The target is large ribosomal subunit protein bL12 from Prochlorococcus marinus.

Target sequence: MSKKTDEILDSLKSLSLLEASELVKQIEEAFGVSAAASAGVVMAAPGAGGGASAAGEAAEEKTEFDVILESFDAAAKIKVLKEVRNATGLGLGEAKAMVEAAPKTIKEGASKEDAEALKKAIEAVGGKVTLK

Starting antibody Fv, with VH and VL each numbered sequentially: VH: DVQLQESGPSLVKPSQTLSLTCSVTGDSITSDIWSWIRKFPGNRLEYMGYVDPEGDTFYNPSLKSRISITRDTSKNQYYLDLNSVTTEDTATYYCANDGFEYWGQGTLVTVSA VL: DIVLTQSPATLSVTPGNSVSLSCRASQSVRNFLHWYQQKSHESPRLLIKYASERESGIPSRFRGRGRGTRFRLSINSVETEDFGMYFCQQSRGDLLTFGGGTKLEIK

Predicted structure:
């Protein structure tokens, strides 16, 4: 339990009912979810947090992706290799070994935007990519 | 049955440019990355660099001011130019694919006045 | 640059005996270490890739092992066709480097 979360809890205790209602609405807008739907998901989540945890459950949407090179057309191998090198920073030999070992995870923990961009780049040159 | 063959002069004078051609048959050069390697007297091998089918290159830093590797996909050939040669550039020059599964026969280039 | 040091420089052996050749890297190359044979007036021939994987058509008497900085090539029951130069080469980075070679010669 961090000191930051304790301070937030103390601040919440000082709110009036109206102010708490407004805060819940602002949390919903900030995270792009309904508190009612988030509360349903939070029943499966770590349990101690209450209403703020319910807003935090909106962040349970997957924010990090593993990028898996599934396969590639034989004619596209070198172009796929170049995209993998660009995305991983690996030397040519390591990147080649990785591509030849497909199906293989080529990047872990990428943002949704980065993972989708890499998938698009590889698929544009004849690779097949899965995000997990 | 991919085959590689080097061609070019066997004698080059100091300060001139050494120019070699590698002709590839049995596969398209767009399917791999292609390298130049040389072997000095005394059996020391040196990796010189590569070119890919799109013309992107890597050069050994010890050669970077003097080396150029290019290709012509319509002729299925790639090339080595090494500028300002000295007698220390005397070596057998090989072309090879990236994984070094296929090598040319090698061509001896002597740099001598 | 990754320096590969091969030892011994020359290894004399009677056909039928077994030998082991050493390659040491100045820094880890993981398993990105490959072995080549070169006979007089011939091009290098890939024997072993990725430390231990025999290339297609290479006899089983050639065995590679190692990881990181220390690698060995074993030749069981050396045949007369095996005499020549042996080189290790690393491919971990973009700058590929070779060892200085081991000459395998008839005793």
């Amino acid at each position: 339990m961090s000191k930051k979360t304790d301070e937030i809890l103390d601040s919440l205790k000082s709110l009036s009912l109206l102010e708490a209602s407004e805060l819940v609405k602002q949390i919903e807008e900030a995270f792009g979810v309904s508190a009612a739907a988030s509360a349903g998901v939070v029943m499966a989540a770590p349990g101690a947090g209450g209403g703020a945890s319910a807003a935090g459950e909106a962040a349970e949407e997957k924010t990090e992706f593993d990028v898996i090179l599934e396969s590639f057309d034989a004619a596209a191998k070198i172009k796929v290799l170049k995209e993998v090198r660009n995305a991983t920073g690996l030397g040519l030999g390591e990147a080649k070994a990785m591509v030849e070992a497909a199906p293989k995870t080529i990047k872990e923990g990428a943002s949704k935007e980065d993972a989708e961009a890499l998938k698009k780049a590889i698929e544009a040159v004849g690779g097949k990519v899965t995000l997990k | 049955d991919v085959q590689l063959q080097e061609s070019g002069p066997s004698l080059v004078k100091p300060s001139q440019t050494l120019s070699l051609t590698c002709s590839v048959t049995g596969d398209s050069i767009t399917s791999d990355i292609w390298s130049w390697i040389r072997k000095f007297p005394g059996n020391r091998l040196e990796y010189m660099g590569y070119v890919d089918p799109e013309g992107d290159t890597f050069y050994n830093p010890s050669l970077k001011s003097r080396i150029s590797i290019t290709r012509d996909t319509s002729k299925n050939q790639y090339y080595l130019d090494l500028n300002s040669v000295t007698t220390e550039d005397t070596a057998t020059y090989y072309c090879a694919n990236d994984g070094f599964e296929y090598w040319g026969q090698g061509t001896l280039v002597t740099v001598s006045a | 640059d990754i320096v590969l040091t091969q030892s011994p420089a020359t290894l004399s052996v009677t056909p039928g005996n077994s030998v082991s050749l050493s390659c040491r890297a100045s820094q880890s190359v993981r398993n990105f270490l490959h072995w080549y044979q070169q006979k007089s007036h011939e091009s290098p021939r890939l024997l072993i890739k990725y430390a231990s994987e025999r290339e297609s058509g290479i006899p089983s008497r050639f065995r590679g092992r190692g990881r990181g900085t220390r690698f060995r090539l074993s030749i069981n029951s050396v045949e007369t066709e095996d005499f020549g130069m042996y080189f290790c080469q690393q491919s971990r980075g973009d700058l590929l480097t070779f060892g200085g070679g081991t000459k395998l010669e008839i005793k």

All structures and binding effects described here are model predictions, not experimental findings.

## Candidate 1: VH S31T

VH S31, in CDR-H1, only grazes target I78. For S31T, the model expects binding to rise, and this candidate becomes the parent. Threonine adds a methyl group but makes the same marginal contact with I78, so the contacts do not explain the gain.

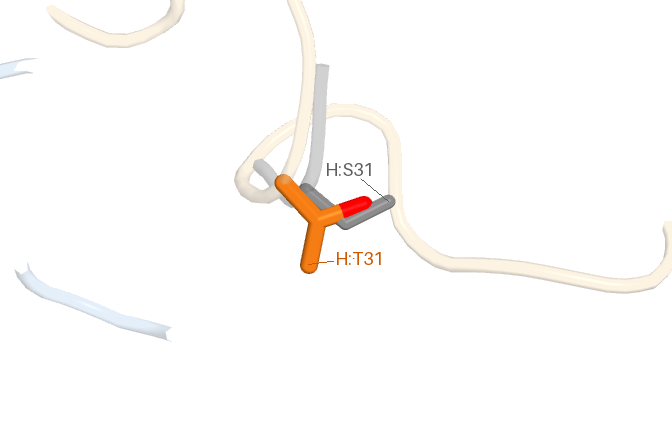
VH S31T, with the old side chain in gray and the new one in orange; target residues, blue in the close-ups, are too distant to be drawn here. These views use one predicted model apiece and draw its polar contacts as dashes; the discussion ignores those that don't recur across predictions.

## Candidate 2: VH I33L

VH I33, also in CDR-H1, rests against target I78 and L92. The I33L variant's predicted affinity is about the same as the parent's, and I33 stays. Leucine reaches the same two residues. This hydrophobic patch appears to accept either branching pattern in an aliphatic side chain of this size.

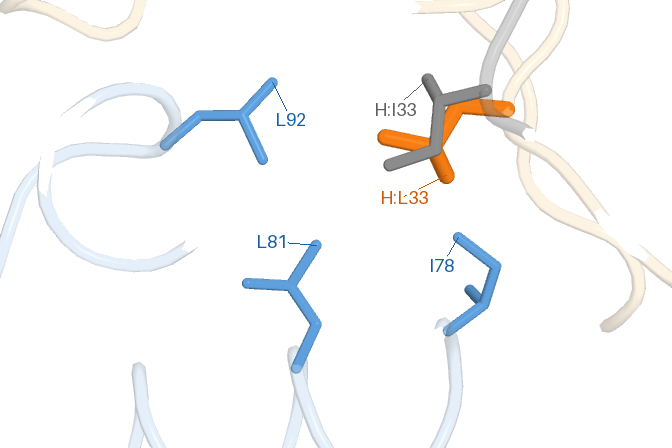
VH I33L beside target I78, L81 and L92.

## Candidate 3: VL D94Y

VL D94, in CDR-L3, forms a salt bridge with target R85 and a hydrogen bond to the backbone of target L92. Grafting D94Y onto the parent greatly loosens its predicted grip, and the mutation is dropped. The model cannot place this variant on the target with confidence, so its contacts are unknown. Tyrosine removes the charge and adds a large ring where a short side chain approached the target backbone, and either change could be costly.

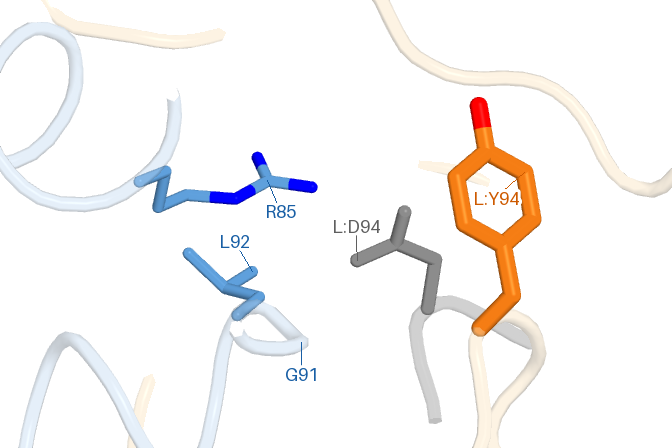
VL D94Y, laid onto the parent's pose, with target R85, G91 and L92.

## Candidate 4: VH D52W

VH D52, in CDR-H2, lies against target I78 and pairs with target K82. For D52W, the model expects binding to strengthen, and the mutation is carried forward.

Tryptophan gives up the salt bridge but packs against target I78, L81, K82 and L92. Covering these hydrophobic residues, and probably the aliphatic stem of the lysine, seems to be worth more than the ion pair, especially as VH E54 and D56 still offer K82 their charges. Elsewhere, VH E54 now packs against K82 and VL Y50 gains a hydrogen bond to target E100, while VH D98 no longer packs against target K96.

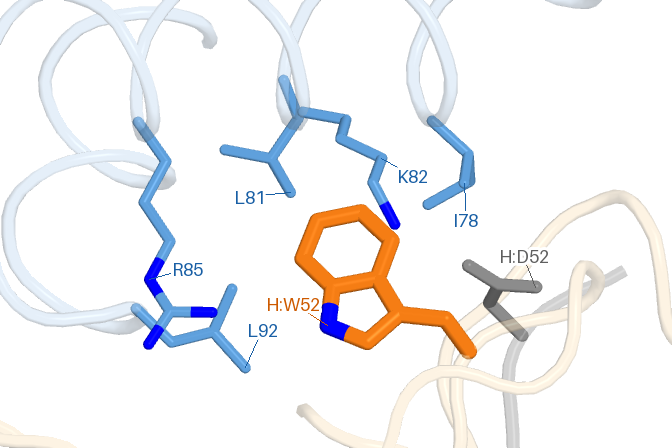
VH D52W among target I78, L81, K82, R85 and L92.

## Candidate 5: VH G99D

VH G99, in CDR-H3, makes only glancing contact with target K96. The G99D variant's computed affinity is far lower than the parent's, so the parent is kept. No reliable pose emerges. An acid near a lysine looks attractive, but replacing glycine also adds bulk and restricts the backbone. The loop may not accommodate that in this parent, though there are no contacts to confirm it.

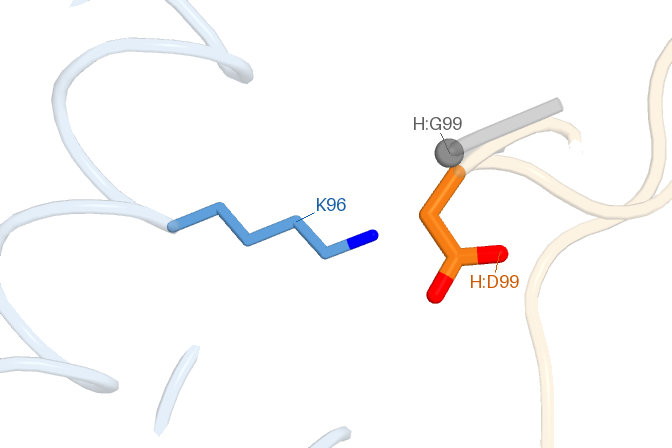
VH G99D, laid onto the parent's pose, with target K96.

## Candidate 6: VL R30K + D94N

VL R30, in CDR-L1, forms a salt bridge with target E94, and VL D94 holds target R85 and the L92 backbone. Adding R30K + D94N to the parent leaves its modelled grip essentially unchanged, and neither is retained.

Lysine preserves the bridge to E94, while asparagine makes no lasting contact with the target. The two effects cannot be separated, but the contacts of VL D94 seem dispensable in this setting. That points to bulk, more than lost charge, as the likely problem with tyrosine at this position.

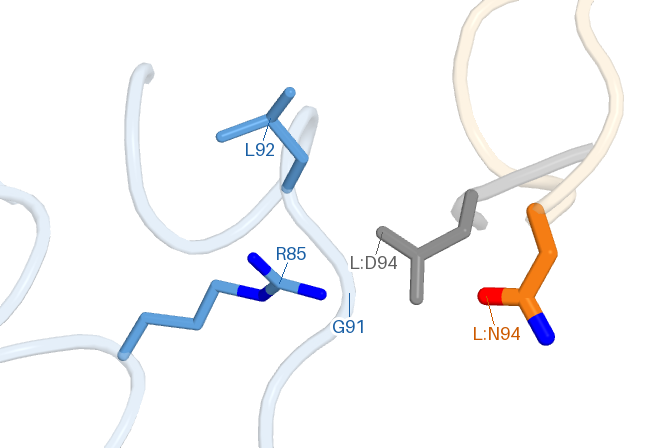
VL D94N, one of the two mutations, near target R85, G91 and L92.

## Candidate 7: VH D98K

VH D98, in CDR-H3, forms a salt bridge with target K96. For D98K, the model expects binding to fall, and D98 stays. The new lysine lies against target L92, but the bridge is gone. That packing probably cannot repay the exchange of an attractive charge for a repulsive one near K96.

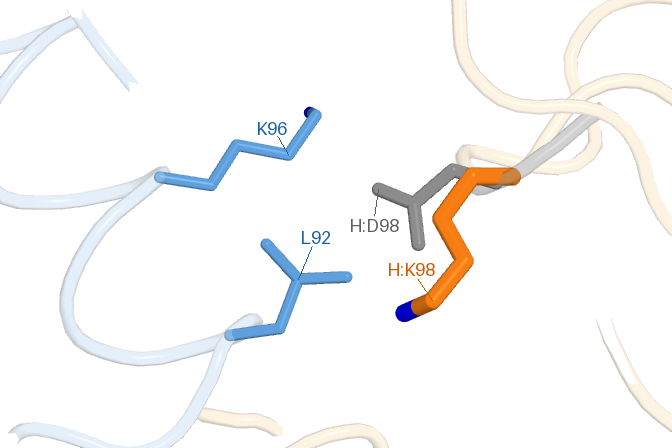
VH D98K with target L92 and K96.

## Candidate 8: VH E54D

VH E54, in CDR-H2, both packs against target K82 and pairs with its charge. The E54D variant's predicted affinity is higher than the parent's, making it the new parent. Aspartate keeps the salt bridge and loses the packing. A shorter acid may pay less to be held in place, although the contacts alone do not account for the improvement.

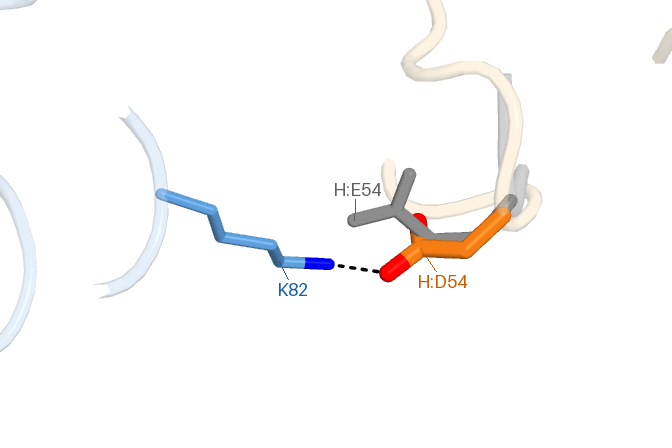
VH E54D beside target K82.

## Candidate 9: VH D56E + G99D

VH D56, in CDR-H2, forms a salt bridge with target K82, and VH G99 just brushes target K96. Grafting D56E + G99D onto the parent improves its predicted grip, and both are carried forward.

The longer E56 bridges to both K82 and R85 of the target, while VL D94 loses its own bridge to R85. VH D99 packs against K96 and pairs with it, despite sitting near the like charge of target E100. The new ion pairs plausibly explain the gain, but neither mutation can take the credit alone. G99D was strongly unfavorable by itself in candidate 5, before E54D and D56E were present, so its effect appears to depend on the surrounding sequence.

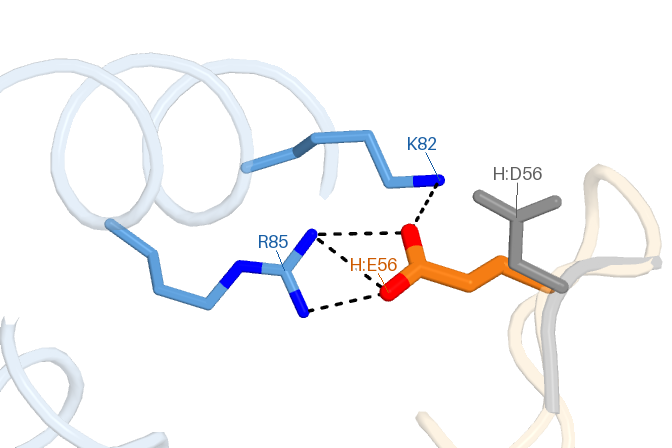
VH D56E, one of the two mutations, with target K82 and R85.

## Candidate 10: VL R92Y

VL R92, in CDR-L3, lies along target E94 and forms a salt bridge with it. For R92Y, the model expects binding to hold, and the parent is unchanged.

Tyrosine keeps the packing without the charge. VL D94 also loses its hydrogen bond to the target L92 backbone, and VH W52 loses a packing contact it makes with target R85 in the parent. These losses seem cheap, perhaps because the ring still covers E94 and VL R30 still supplies a positive partner.

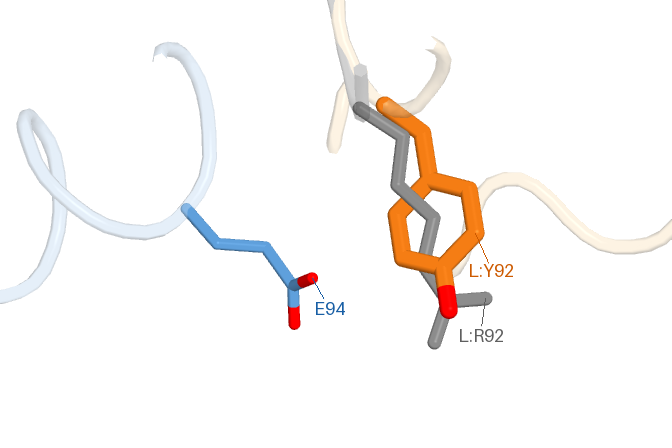
VL R92Y against target E94.

## Candidate 11: VH T30S + VL R92Y

VH T30, in CDR-H1, skims target I78, while VL R92 packs and pairs with target E94. The T30S + R92Y variant's computed affinity is about level with the parent's, and neither mutation is kept. Serine remains at the fringe of I78. Tyrosine again rests on E94 without a salt bridge, and the backbone hydrogen bond from VL D94 again disappears. The result resembles R92Y alone, suggesting that T30S contributes little.

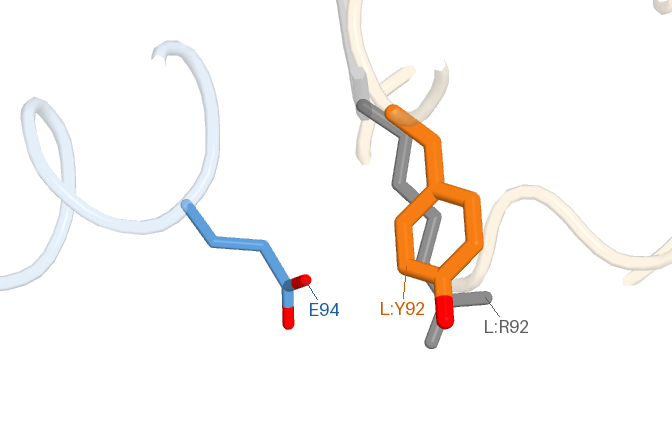
VL R92Y, made together with VH T30S, beside target E94.

## Candidate 12: VH W52N

In the parent, VH W52 packs against target I78, L81, K82, R85 and L92. Introducing W52N greatly weakens the predicted grip, so tryptophan stays. The model finds no dependable pose for this variant. A small polar amide probably cannot cover the hydrophobic surface that the indole does, and it lacks the charge with which the original aspartate engaged K82.

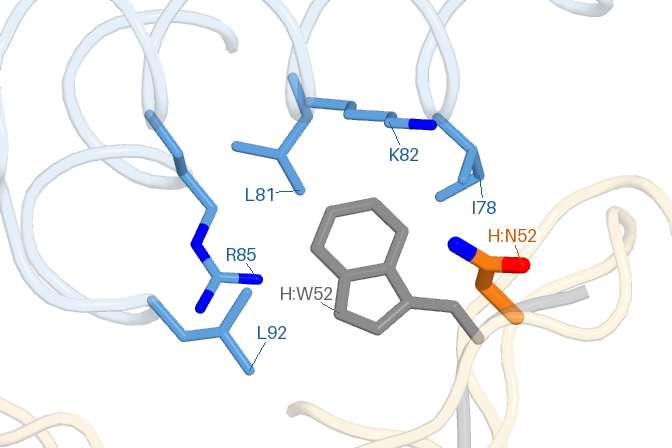
VH W52N with target I78, L81, K82, R85 and L92.

## Candidate 13: VH T30S

VH T30 has only its faint contact with target I78. For T30S alone, the model expects binding to stay about the same, and T30 is kept. Serine touches I78 just as lightly. In agreement with candidate 11, the threonine methyl group seems to matter little at this edge of the interface.

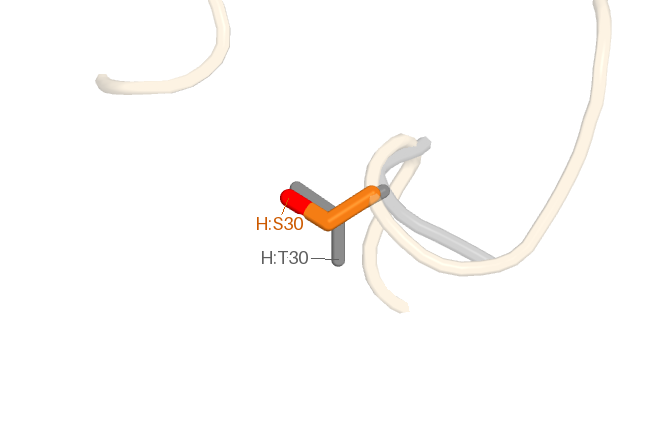
VH T30S, with no target residue close enough to be drawn.

## Candidate 14: VH D54K

VH D54 forms a salt bridge with target K82. The D54K variant's predicted affinity is far below the parent's, and the mutation is discarded.

Lysine finds no stable contact, and the interface shifts. Target R85 loses its packing with VH W52 and its bridge to VH E56, and VL Y50 loses its hydrogen bond to target E100. New contacts do not make up for this: VH D32 pairs with target K96, VH D98 packs against it, and VH Y50 hydrogen-bonds to R85. Both acids tried at VH 54 pair with K82, so charge reversal beside that lysine is the likely cause.

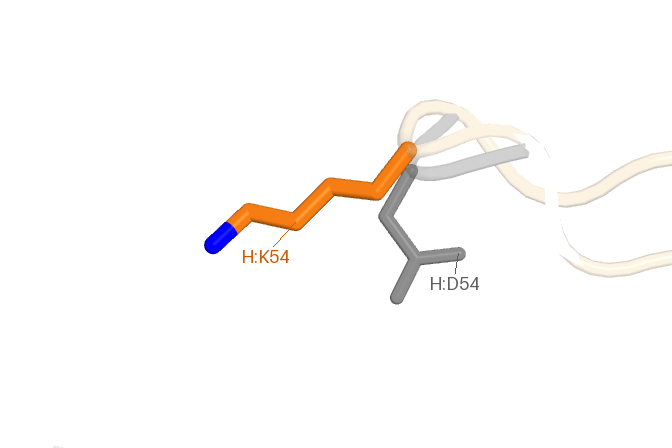
VH D54K, with no target residue near enough to be shown.

## Candidate 15: VH W52Q

VH W52 spans the target surface formed by I78, L81, K82, R85 and L92. Grafting W52Q onto the parent sharply loosens its modelled grip, and W52 is retained.

Glutamine only brushes I78 and R85. As in candidate 14, the VH E56 bridge to R85 and the VL Y50 bond to E100 vanish, while VH D32 and D98 gain contacts with K96 and VH Y50 with R85. Although longer than asparagine, this amide also seems unable to replace a broad aromatic face.

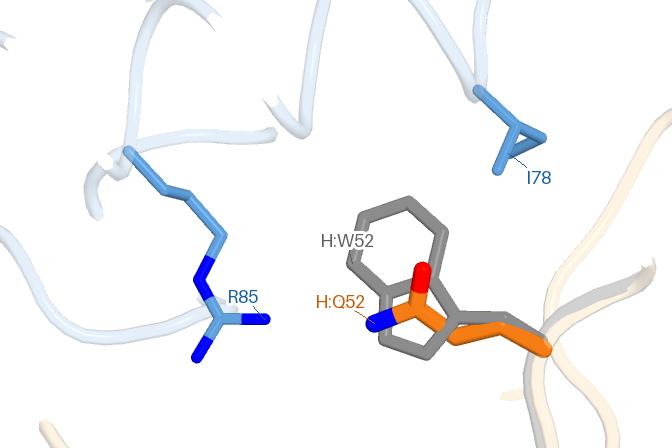
VH W52Q near target I78 and R85.

## Final design

The best design is candidate 9, which carries VH S31T + D52W + E54D + D56E + G99D and an unchanged VL. It is predicted to bind far better than the starting Fv, and its interface is modelled with confidence.

Final sequence: VH: DVQLQESGPSLVKPSQTLSLTCSVTGDSITTDIWSWIRKFPGNRLEYMGYVWPDGETFYNPSLKSRISITRDTSKNQYYLDLNSVTTEDTATYYCANDDFEYWGQGTLVTVSA VL: DIVLTQSPATLSVTPGNSVSLSCRASQSVRNFLHWYQQKSHESPRLLIKYASERESGIPSRFRGRGRGTRFRLSINSVETEDFGMYFCQQSRGDLLTFGGGTKLEIK

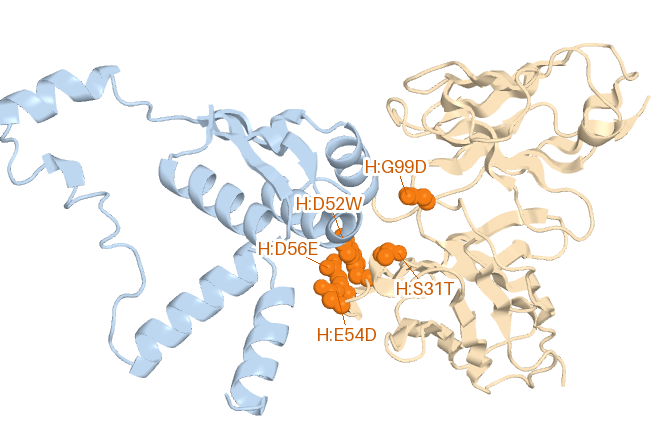
The final complex, with the target in pale blue, the Fv in pale orange and the side chains that differ from the start as orange spheres.

## What the target wants

The predictions favor a large aromatic side chain, here tryptophan, at VH 52 to cover target I78, L81 and L92 along with parts of K82 and R85. VH I33, Y50 and P53 complete the hydrophobic contact, and leucine serves about equally well at VH 33.

Around this patch, they favor acids facing the target's basic residues: a short aspartate at VH 54 for K82, and aspartate at VH 98 for K96. Glutamate at VH 56, reaching K82 and R85, and aspartate at VH 99, reaching K96, are favored as a pair. Threonine is preferred to serine at VH 31, for no clear structural reason.

VL F32 and Y50 lie against target A97, and VL R30 and R92 pair with target E94. The VL charges tested appear more negotiable: tyrosine is tolerated at VL 92, as are K30 and N94 together.

The predictions argue against neutral amides at VH 52, lysine at VH 54 or 98, a bulky ring at VL 94, and aspartate at VH 99 without the accompanying CDR-H2 changes.